# Reading an antibody interface on YhcO

The antibody Fv in this study covers a mostly helical face of YhcO, an uncharacterized protein from Escherichia coli O157:H7. That face has a nonpolar patch of leucine, isoleucine, alanine and glycine, bordered by arginines, acidic residues and a tryptophan. All structures and effects described here are computed predictions, plausible but untested by experiment.

Target: MNIYTFDFDEIESQEDFYRDFSQTFGLAKDKVRDLDSLWDVLMNDVLPLPLEIEFVHLGEKTRRRFGALILLFDEAEEELEGHLRFNVRH

Starting antibody: VH: EVQLVQSGAEVKKPGSSVKVSCKASGGIFSDLIISWVRQAPGQGLEWMGGIIIIDMTINYAQKFQGRVTITADESTSTAYMELSSLRSEDTAVYYCARALITGLGISIWGQGTLVTVSS VL: NFMLTQPHSVSESPGKTVTISCTRSSGSIRQQYVYWYQQRPGSAPTTVIYRNNVRPSGVPDRFSGSIDSSSNSASLTISGLKTEDEADYYCQSAEPKKFIMVFGGGTKLTVL

This is the structural model for those sequences.
Amino acid sequence: MNIYTFDFDEIESQEDFYRDFSQTFGLAKDKVRDLDSLWDVLMNDVLPLPLEIEFVHLGEKTRRRFGALILLFDEAEEELEGHLRFNVRH
Amino acid sequence: EVQLVQSGAEVKKPGSSVKVSCKASGGIFSDLIISWVRQAPGQGLEWMGGIIIIDMTINYAQKFQGRVTITADESTSTAYMELSSLRSEDTAVYYCARALITGLGISIWGQGTLVTVSS
Amino acid sequence: NFMLTQPHSVSESPGKTVTISCTRSSGSIRQQYVYWYQQRPGSAPTTVIYRNNVRPSGVPDRFSGSIDSSSNSASLTISGLKTEDEADYYCQSAEPKKFIMVFGGGTKLTVL
Repeated sequence: MNIYTFDFDEIESQEDFYRDFSQTFGLAKDKVRDLDSLWDVLMNDVLPLPLEIEFVHLGEKTRRRFGALILLFDEAEEELEGHLRFNVRH
Repeated sequence: EVQLVQSGAEVKKPGSSVKVSCKASGGIFSDLIISWVRQAPGQGLEWMGGIIIIDMTINYAQKFQGRVTITADESTSTAYMELSSLRSEDTAVYYCARALITGLGISIWGQGTLVTVSS
Repeated sequence: NFMLTQPHSVSESPGKTVTISCTRSSGSIRQQYVYWYQQRPGSAPTTVIYRNNVRPSGVPDRFSGSIDSSSNSASLTISGLKTEDEADYYCQSAEPKKFIMVFGGGTKLTVL
């Protein structure tokens, strides 16, 4: 299972995350631009499952700032029955 | 699995306030979205407001703005809804519910709390 | 903001199929997911369809959900109707970016 790590010392906005995510998975420009389009990508066999998404360097303020992304990946892990795994590290 | 257990039924006088608790277990409390929904006798479901606990985003339905206060206490894993200036038409069953970030659908309903407002 | 309109009541005989509509007043029904809840008398609601057409575990496969862009509506369809299906049914959608939830007015299903 491949692990794809996103470093929140480097990511400062949701737009930064969408850009980095798109680059990591070779996605076309604007395919992932908000929570809804990210969800569609996760659900529609676009990504090479199984895989793990890992968020690192999430402090308390960063966790609050990116809370919607964290919740979305938690829900995706549940929906995909663990074929997508999601972990958060400080 | 997340479970939501609400405080017991209450009888209140007009002009008073009520505070309903919603204790969560079986998950990480800060990862919950808690929505409050009420239902008057014989009526439909009516959204009151909610809280995204991870970032403390709170919003209220316009009808209840100024009368409802939604809070959360992470130390007790409990969300609260307080409705002030009660009237007889506030007699209802009050539900807390866990909502999903994708589309704000409800995955888990609390058992409901009957609040009766009578003189 | 938008509204969701449901018929007040529907009725049908055991073994038949019933469809309960949920029409969105503004914006496309496809813009946001629709959820469906069943509420039996005296009980809390339970979720019977999430994200337009997904059945939670334990919900019979005779329950199905669909979306129709041309009528700007969602539908809950119950085939092989049973007397225990007699309940109130609510559709729900949202504006997640504004943290607003919107319920339909509810439909009383009577099984004759």

The prefixes H: and L: mark the antibody's heavy and light chains, each numbered sequentially, and unprefixed residues belong to YhcO. Each mutant is compared with the parent, the best design so far.

## CDR-H2 and the nonpolar patch

The first mutant changes H:Ile54 to Met, H:Asp55 to Trp and H:Leu100 to Tyr. In the parent, H:Ile54 rests against Arg63, Gly67 and Leu71, H:Asp55 against Arg64, and H:Leu100 against Glu75. Predicted affinity is probably lower. The tryptophan hydrogen-bonds to the Arg64 backbone and the tyrosine to Glu78, but H:Met54 and H:Ile33 both miss Leu71. Although H:Asp31 now reaches that leucine, the lost nonpolar contact may outweigh the new bonds.

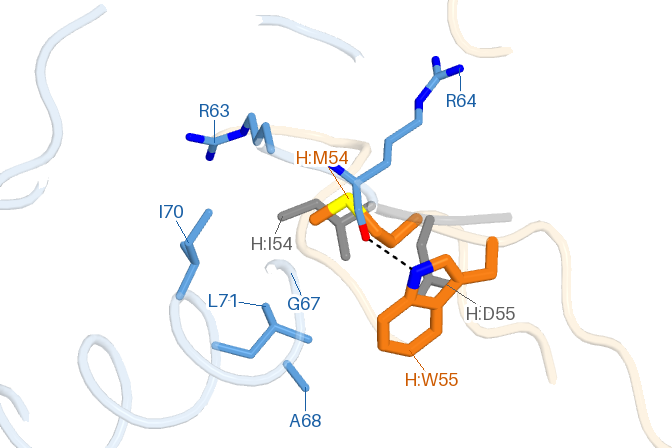
H:Ile54 to Met and H:Asp55 to Trp near Arg64, Gly67 and Leu71, with old side chains gray, new ones orange and target residues blue. Throughout, dashed lines are the polar contacts of just the one model drawn; a bond that most other predictions lack is treated as absent in the text.

## Around Trp39, Glu75 and Glu79

Next come H:Ile101 to Ala, H:Thr102 to Lys and L:Arg51 to Ser. H:Ile101 touches Leu71, Leu72 and Glu75, H:Thr102 touches Trp39 and hydrogen-bonds to Glu75, and L:Arg51 forms a salt bridge with Glu79. Computed binding goes down sharply. No reliable complex emerges, plausibly because nonpolar bulk, a hydroxyl and a charge pair disappear together.

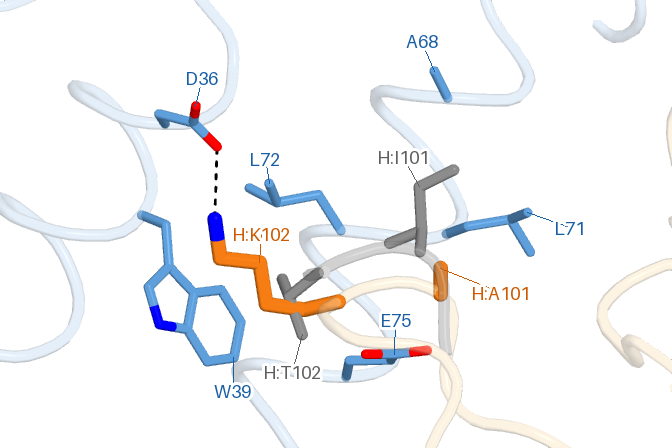
H:Ile101 to Ala and H:Thr102 to Lys beside Trp39, Leu71, Leu72 and Glu75.

Another mutant combines H:Ser30 to Gln, L:Tyr33 to Phe, L:Arg51 to Ile and L:Lys97 to Tyr. H:Ser30 and L:Lys97 only graze Arg63 and Asp34, respectively, whereas L:Tyr33 leans on and hydrogen-bonds to Trp39, and L:Arg51 pairs with Glu79. It is predicted to bind far worse. Its placement is uncertain, but the missing salt bridge is a reasonable suspect.

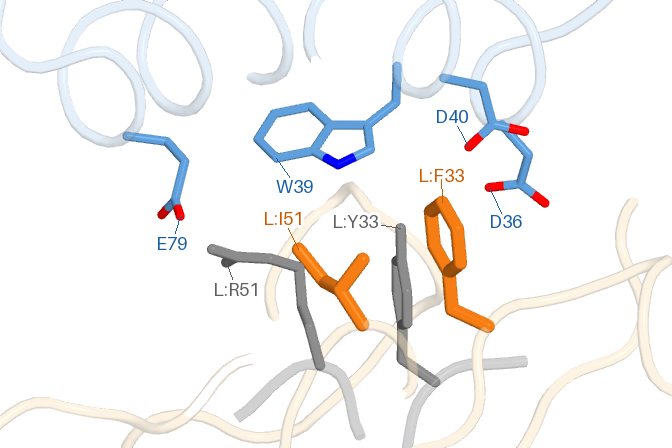
L:Tyr33 to Phe and L:Arg51 to Ile with Asp36, Trp39, Asp40 and Glu79.

Pairing H:Ile54 to Met with L:Arg51 to Leu alters both a contact with Leu71 and the partner of Glu79. Predicted affinity is much lower, and the antibody finds no convincing position. Leucine cannot complement an acid, though the methionine may share the blame.

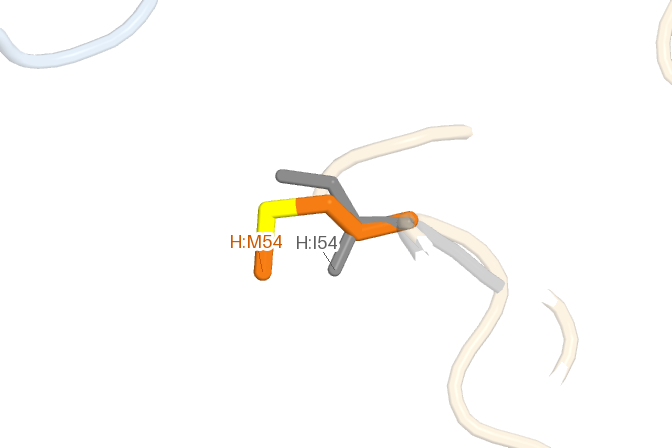
H:Ile54 to Met, with the parent superimposed on the mutant's pose.

H:Ile54 to Gln, H:Asp55 to Leu and L:Arg51 to Asn revisit those sites and the contact with Arg64. The combination is predicted to be very damaging, leaving no trustworthy contacts to inspect. Serine, isoleucine, leucine and asparagine at L:51 all accompany large losses, which suggests that the positive charge matters, although none is tested alone.

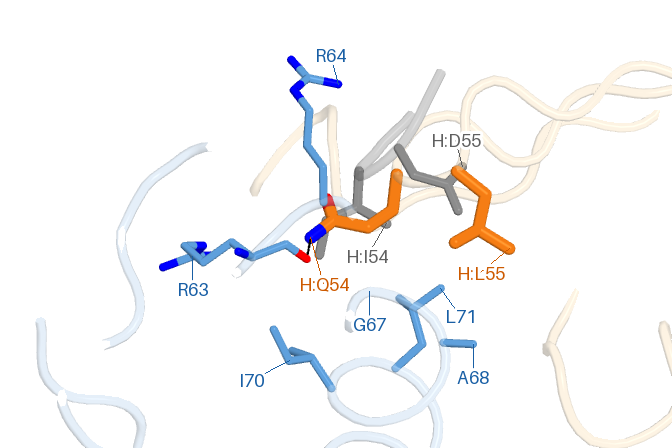
H:Ile54 to Gln and H:Asp55 to Leu near Arg63, Arg64, Gly67 and Leu71.

The following mutant takes H:Asp55 to Tyr, H:Ile101 to Tyr, H:Thr102 to Trp and L:Tyr33 to Lys. Between them, the old residues touch Arg64, Leu71, Leu72, Glu75 and Trp39. Computed binding goes far down. The binding geometry is unresolved even with L:Arg51 present, perhaps because large rings crowd CDR-H3 and lysine is a poorer neighbor for Trp39.

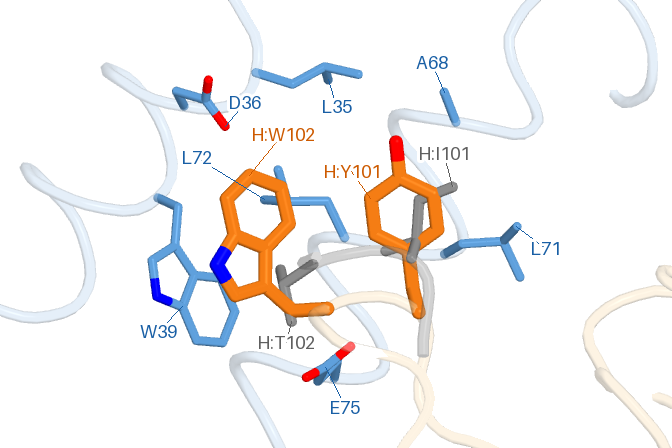
H:Ile101 to Tyr and H:Thr102 to Trp among Trp39, Leu71, Leu72 and Glu75.

## The stretch from Arg63 to Leu71

Now consider H:Ile54 to Leu, H:Asp55 to Leu and H:Thr102 to Ser. The isoleucine spans Arg63, Gly67 and Leu71, the aspartate touches Arg64 without a salt bridge, and the threonine meets Trp39 and Glu75. This mutant is predicted to bind better and becomes the parent, with all three substitutions kept.

H:Leu54 covers Gly67, Ile70 and Leu71, H:Leu55 lies on Gly67, and H:Asp31 gains contact with Leu71. H:Ser102 preserves the threonine's interactions. Because glycine has no side chain, nonpolar groups can approach the helix closely there, so a better CDR-H2 fit is a likely explanation.

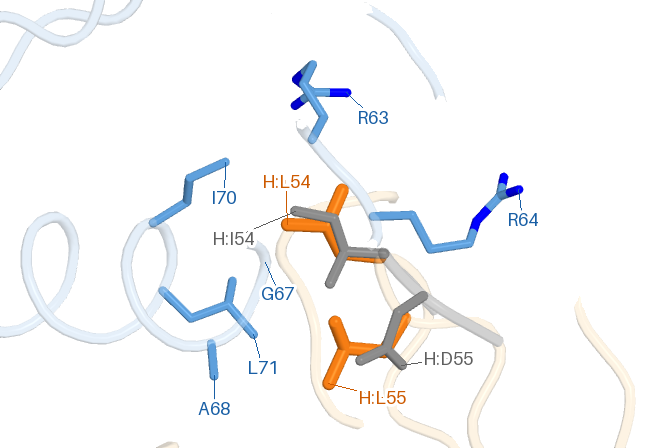
H:Ile54 to Leu and H:Asp55 to Leu beside Arg64, Gly67, Ile70 and Leu71.

On this parent, H:Leu54 to Ile and H:Leu55 to Ile reshape the side chains over Gly67. They come with H:Met56 to Glu, at a contact with Arg64, and L:Tyr33 to Phe, against Trp39. Predicted affinity is about the same, and the parent stays. H:Glu56 gains a salt bridge with Arg64, while H:Ile54 trades Ile70 for Arg63. L:Phe33 still touches Trp39 without the hydrogen bond, so the hydroxyl appears dispensable.

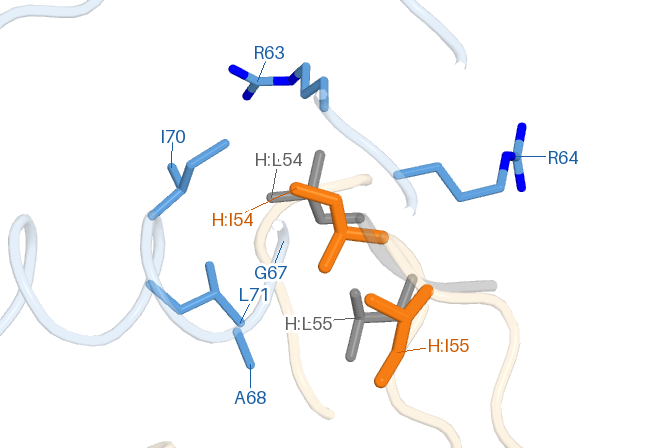
H:Leu54 to Ile and H:Leu55 to Ile with Arg63, Gly67, Ile70 and Leu71.

H:Leu55 to Trp and L:Tyr50 to Asn replace a contact with Gly67 and a framework residue that brushes Glu79. The pair is predicted to bind much worse. H:Trp55 spreads over Arg64, Gly67 and Ala68 and bonds to the Arg64 backbone, while L:Asn50 makes no lasting contact. Meanwhile, H:Leu54 loses Ile70 and Leu71, and H:Ile33 loses Leu71. As in the first mutant, the large ring may pry its neighbors off the patch, though the light-chain substitution could contribute.

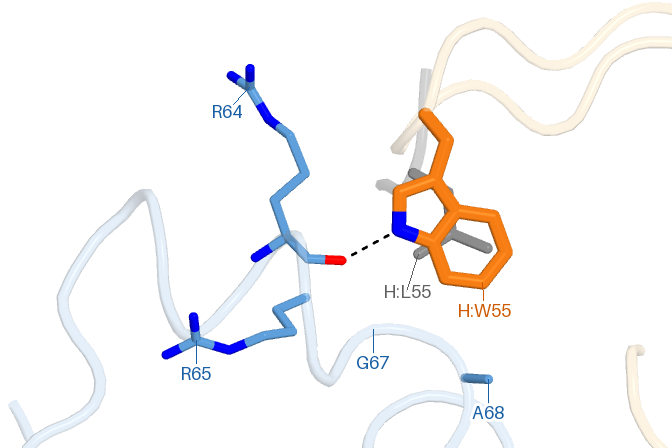
H:Leu55 to Trp near Arg64, Arg65, Gly67 and Ala68.

A further mutant carries H:Met56 to Glu, H:Ser107 to Tyr, L:Asn53 to Ser and L:Lys97 to His. Of the old residues, only the methionine touches the target steadily, at Arg64. Computed binding goes down. The salt bridge to Arg64 forms again and H:Tyr107 skims Glu78, but H:Leu54 loses Ile70 and H:Glu1 approaches the like-charged Glu78. These indirect shifts may explain the loss, which cannot be assigned to any one substitution.

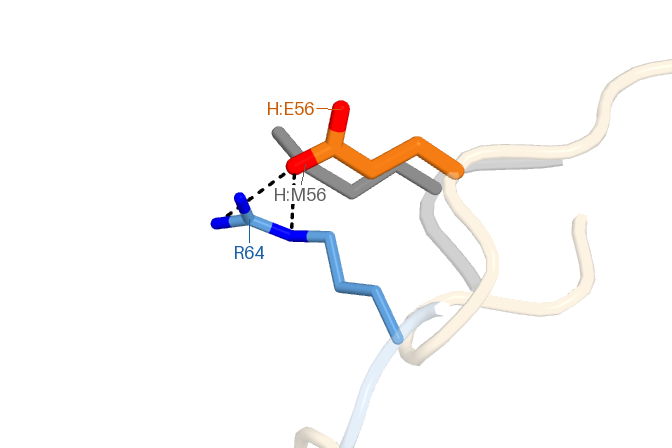
H:Met56 to Glu beside Arg64.

With H:Leu54 to Asp, H:Leu55 to Gln and H:Ser102 to Val, the changes fall on the leucines covering the patch and the serine bonded to Glu75. Predicted affinity is far lower, with no dependable docking arrangement. Burying polar groups against a nonpolar surface is probably costly, and valine has no hydroxyl to offer Glu75.

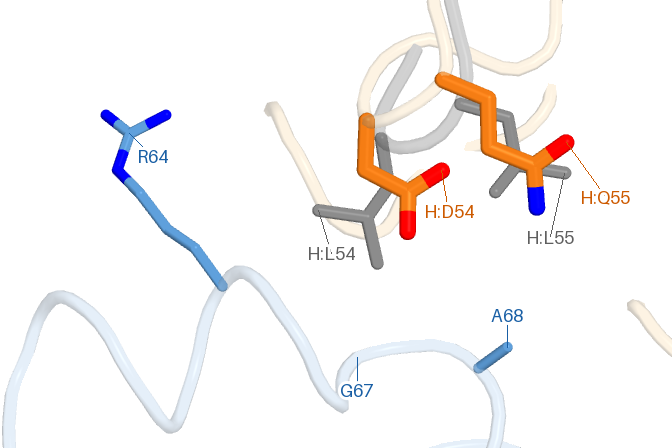
H:Leu54 to Asp and H:Leu55 to Gln near Arg64, Gly67 and Ala68, with the parent overlaid on the mutant's pose.

H:Leu54 to Ile, H:Leu55 to Ile and L:Tyr33 to Phe return to the contacts around Gly67 and Trp39, this time retaining H:Met56. They are predicted to be tolerated, with no clear gain, and are not carried forward. The isoleucines and phenylalanine sit as before, while L:Gln32 reaches Asp36 and L:Lys97 reaches Asp34. The earlier version with H:Glu56 fares similarly, so its salt bridge seems to add little in this setting.

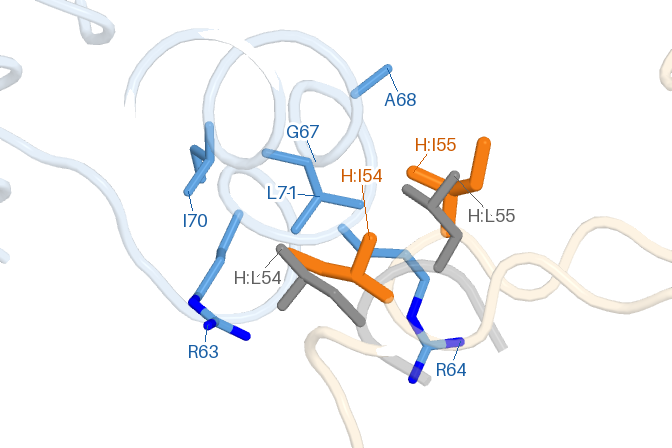
H:Leu54 to Ile and H:Leu55 to Ile alongside Arg63, Arg64, Gly67 and Leu71.

## Asp74, Glu75 and their neighbors

The next substitutions are H:Asp31 to Arg, H:Leu55 to Ala, H:Met56 to Glu and H:Ser107 to Tyr. H:Asp31 touches Leu71 and lies near Asp74, H:Leu55 meets Gly67, H:Met56 meets Arg64, and H:Ser107 has no stable partner. Computed binding goes up, and all four pass into the new parent.

H:Arg31 lies along Ile70, Leu71 and Asp74, forming a salt bridge with the aspartate. H:Glu56 pairs with Arg64, H:Ala55 makes only glancing contact, and H:Tyr107 makes none consistently. Turning repulsion into attraction at Asp74 is the likeliest source of the gain, although no mutant isolates it.

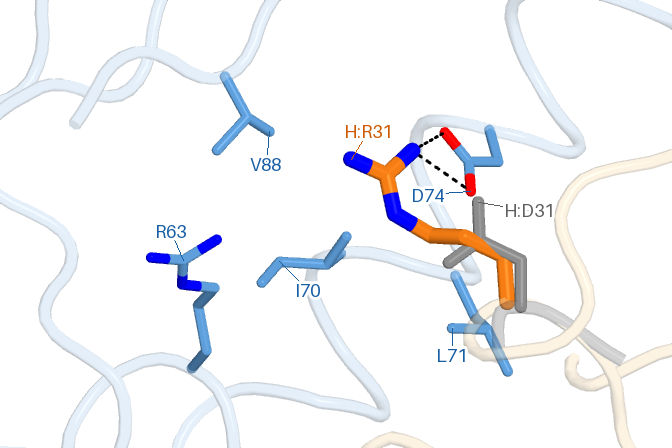
H:Asp31 to Arg among Arg63, Ile70, Leu71, Asp74 and Val88.

Another combination is H:Ala55 to Tyr, H:Ile101 to Val, L:Tyr33 to Ile and L:Arg51 to Trp. Here H:Ala55 grazes Arg64 and Gly67, and H:Ile101 touches Ala68, Leu71, Leu72 and Glu75. Both light-chain residues meet Trp39, with L:Arg51 also bridging to Glu75 and Glu79. The mutant is predicted to bind far worse and cannot be placed with confidence. Losing the arginine fits the earlier pattern, but the changes in shape may also hurt.

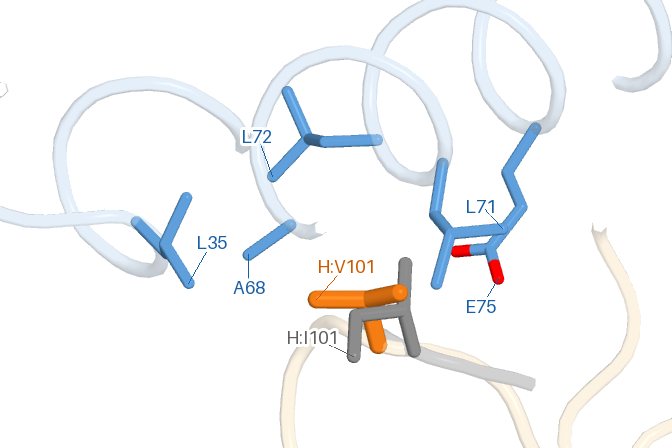
H:Ile101 to Val near Ala68, Leu71, Leu72 and Glu75.

H:Ser102 to Thr and L:Tyr33 to Phe both alter neighbors of Trp39, the serine bonded to Glu75 and the tyrosine to Trp39 itself. Together they are predicted to be advantageous, and both are kept. H:Thr102, the starting residue, retains the bonds to Glu75, and both side chains still touch Trp39. Adding a methyl and removing a hydroxyl may suit the tryptophan's largely nonpolar ring, but the contacts alone do not explain the gain.

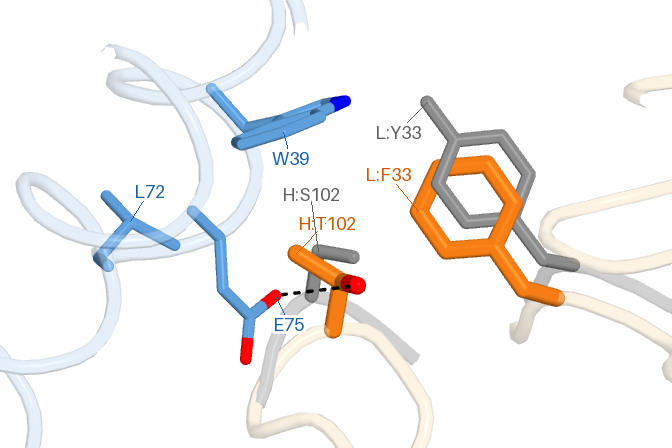
H:Ser102 to Thr and L:Tyr33 to Phe with Trp39, Leu72 and Glu75.

## The whole interface

This mutant is the best of the series and is predicted to bind far better than the starting antibody. It differs from the start by H:Arg31, H:Leu54, H:Ala55, H:Glu56, H:Tyr107 and L:Phe33.

Final antibody: VH: EVQLVQSGAEVKKPGSSVKVSCKASGGIFSRLIISWVRQAPGQGLEWMGGIIILAETINYAQKFQGRVTITADESTSTAYMELSSLRSEDTAVYYCARALITGLGIYIWGQGTLVTVSS VL: NFMLTQPHSVSESPGKTVTISCTRSSGSIRQQFVYWYQQRPGSAPTTVIYRNNVRPSGVPDRFSGSIDSSSNSASLTISGLKTEDEADYYCQSAEPKKFIMVFGGGTKLTVL

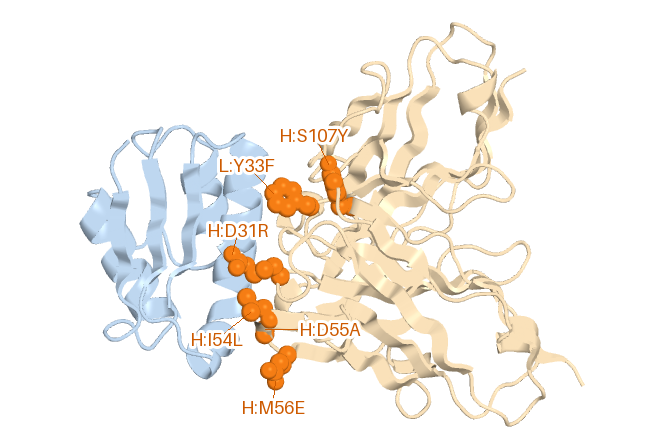
The final complex, with YhcO pale blue, the antibody pale orange and side chains that differ from the start as orange spheres.

The predictions favor aliphatic side chains around Leu71, supplied by H:Ile33, H:Ile101 and leucine or isoleucine at H:54. They favor a small hydroxyl-bearing residue at H:102, which joins the CDR-H3 backbone in bonding to Glu75, and an aromatic ring at L:33 against Trp39. The acidic border is best matched by arginines, with H:Arg31 facing Asp74 and L:Arg51 facing Glu75 and Glu79. Glutamate at H:56 complements Arg64 but appears optional.

The same predictions, all drawn from combined substitutions, argue against replacing L:Arg51, putting polar residues at H:54, or adding large rings at H:55, H:101 and H:102. An extra hydrogen bond at the edge is not expected to compensate for uncovering the nonpolar patch.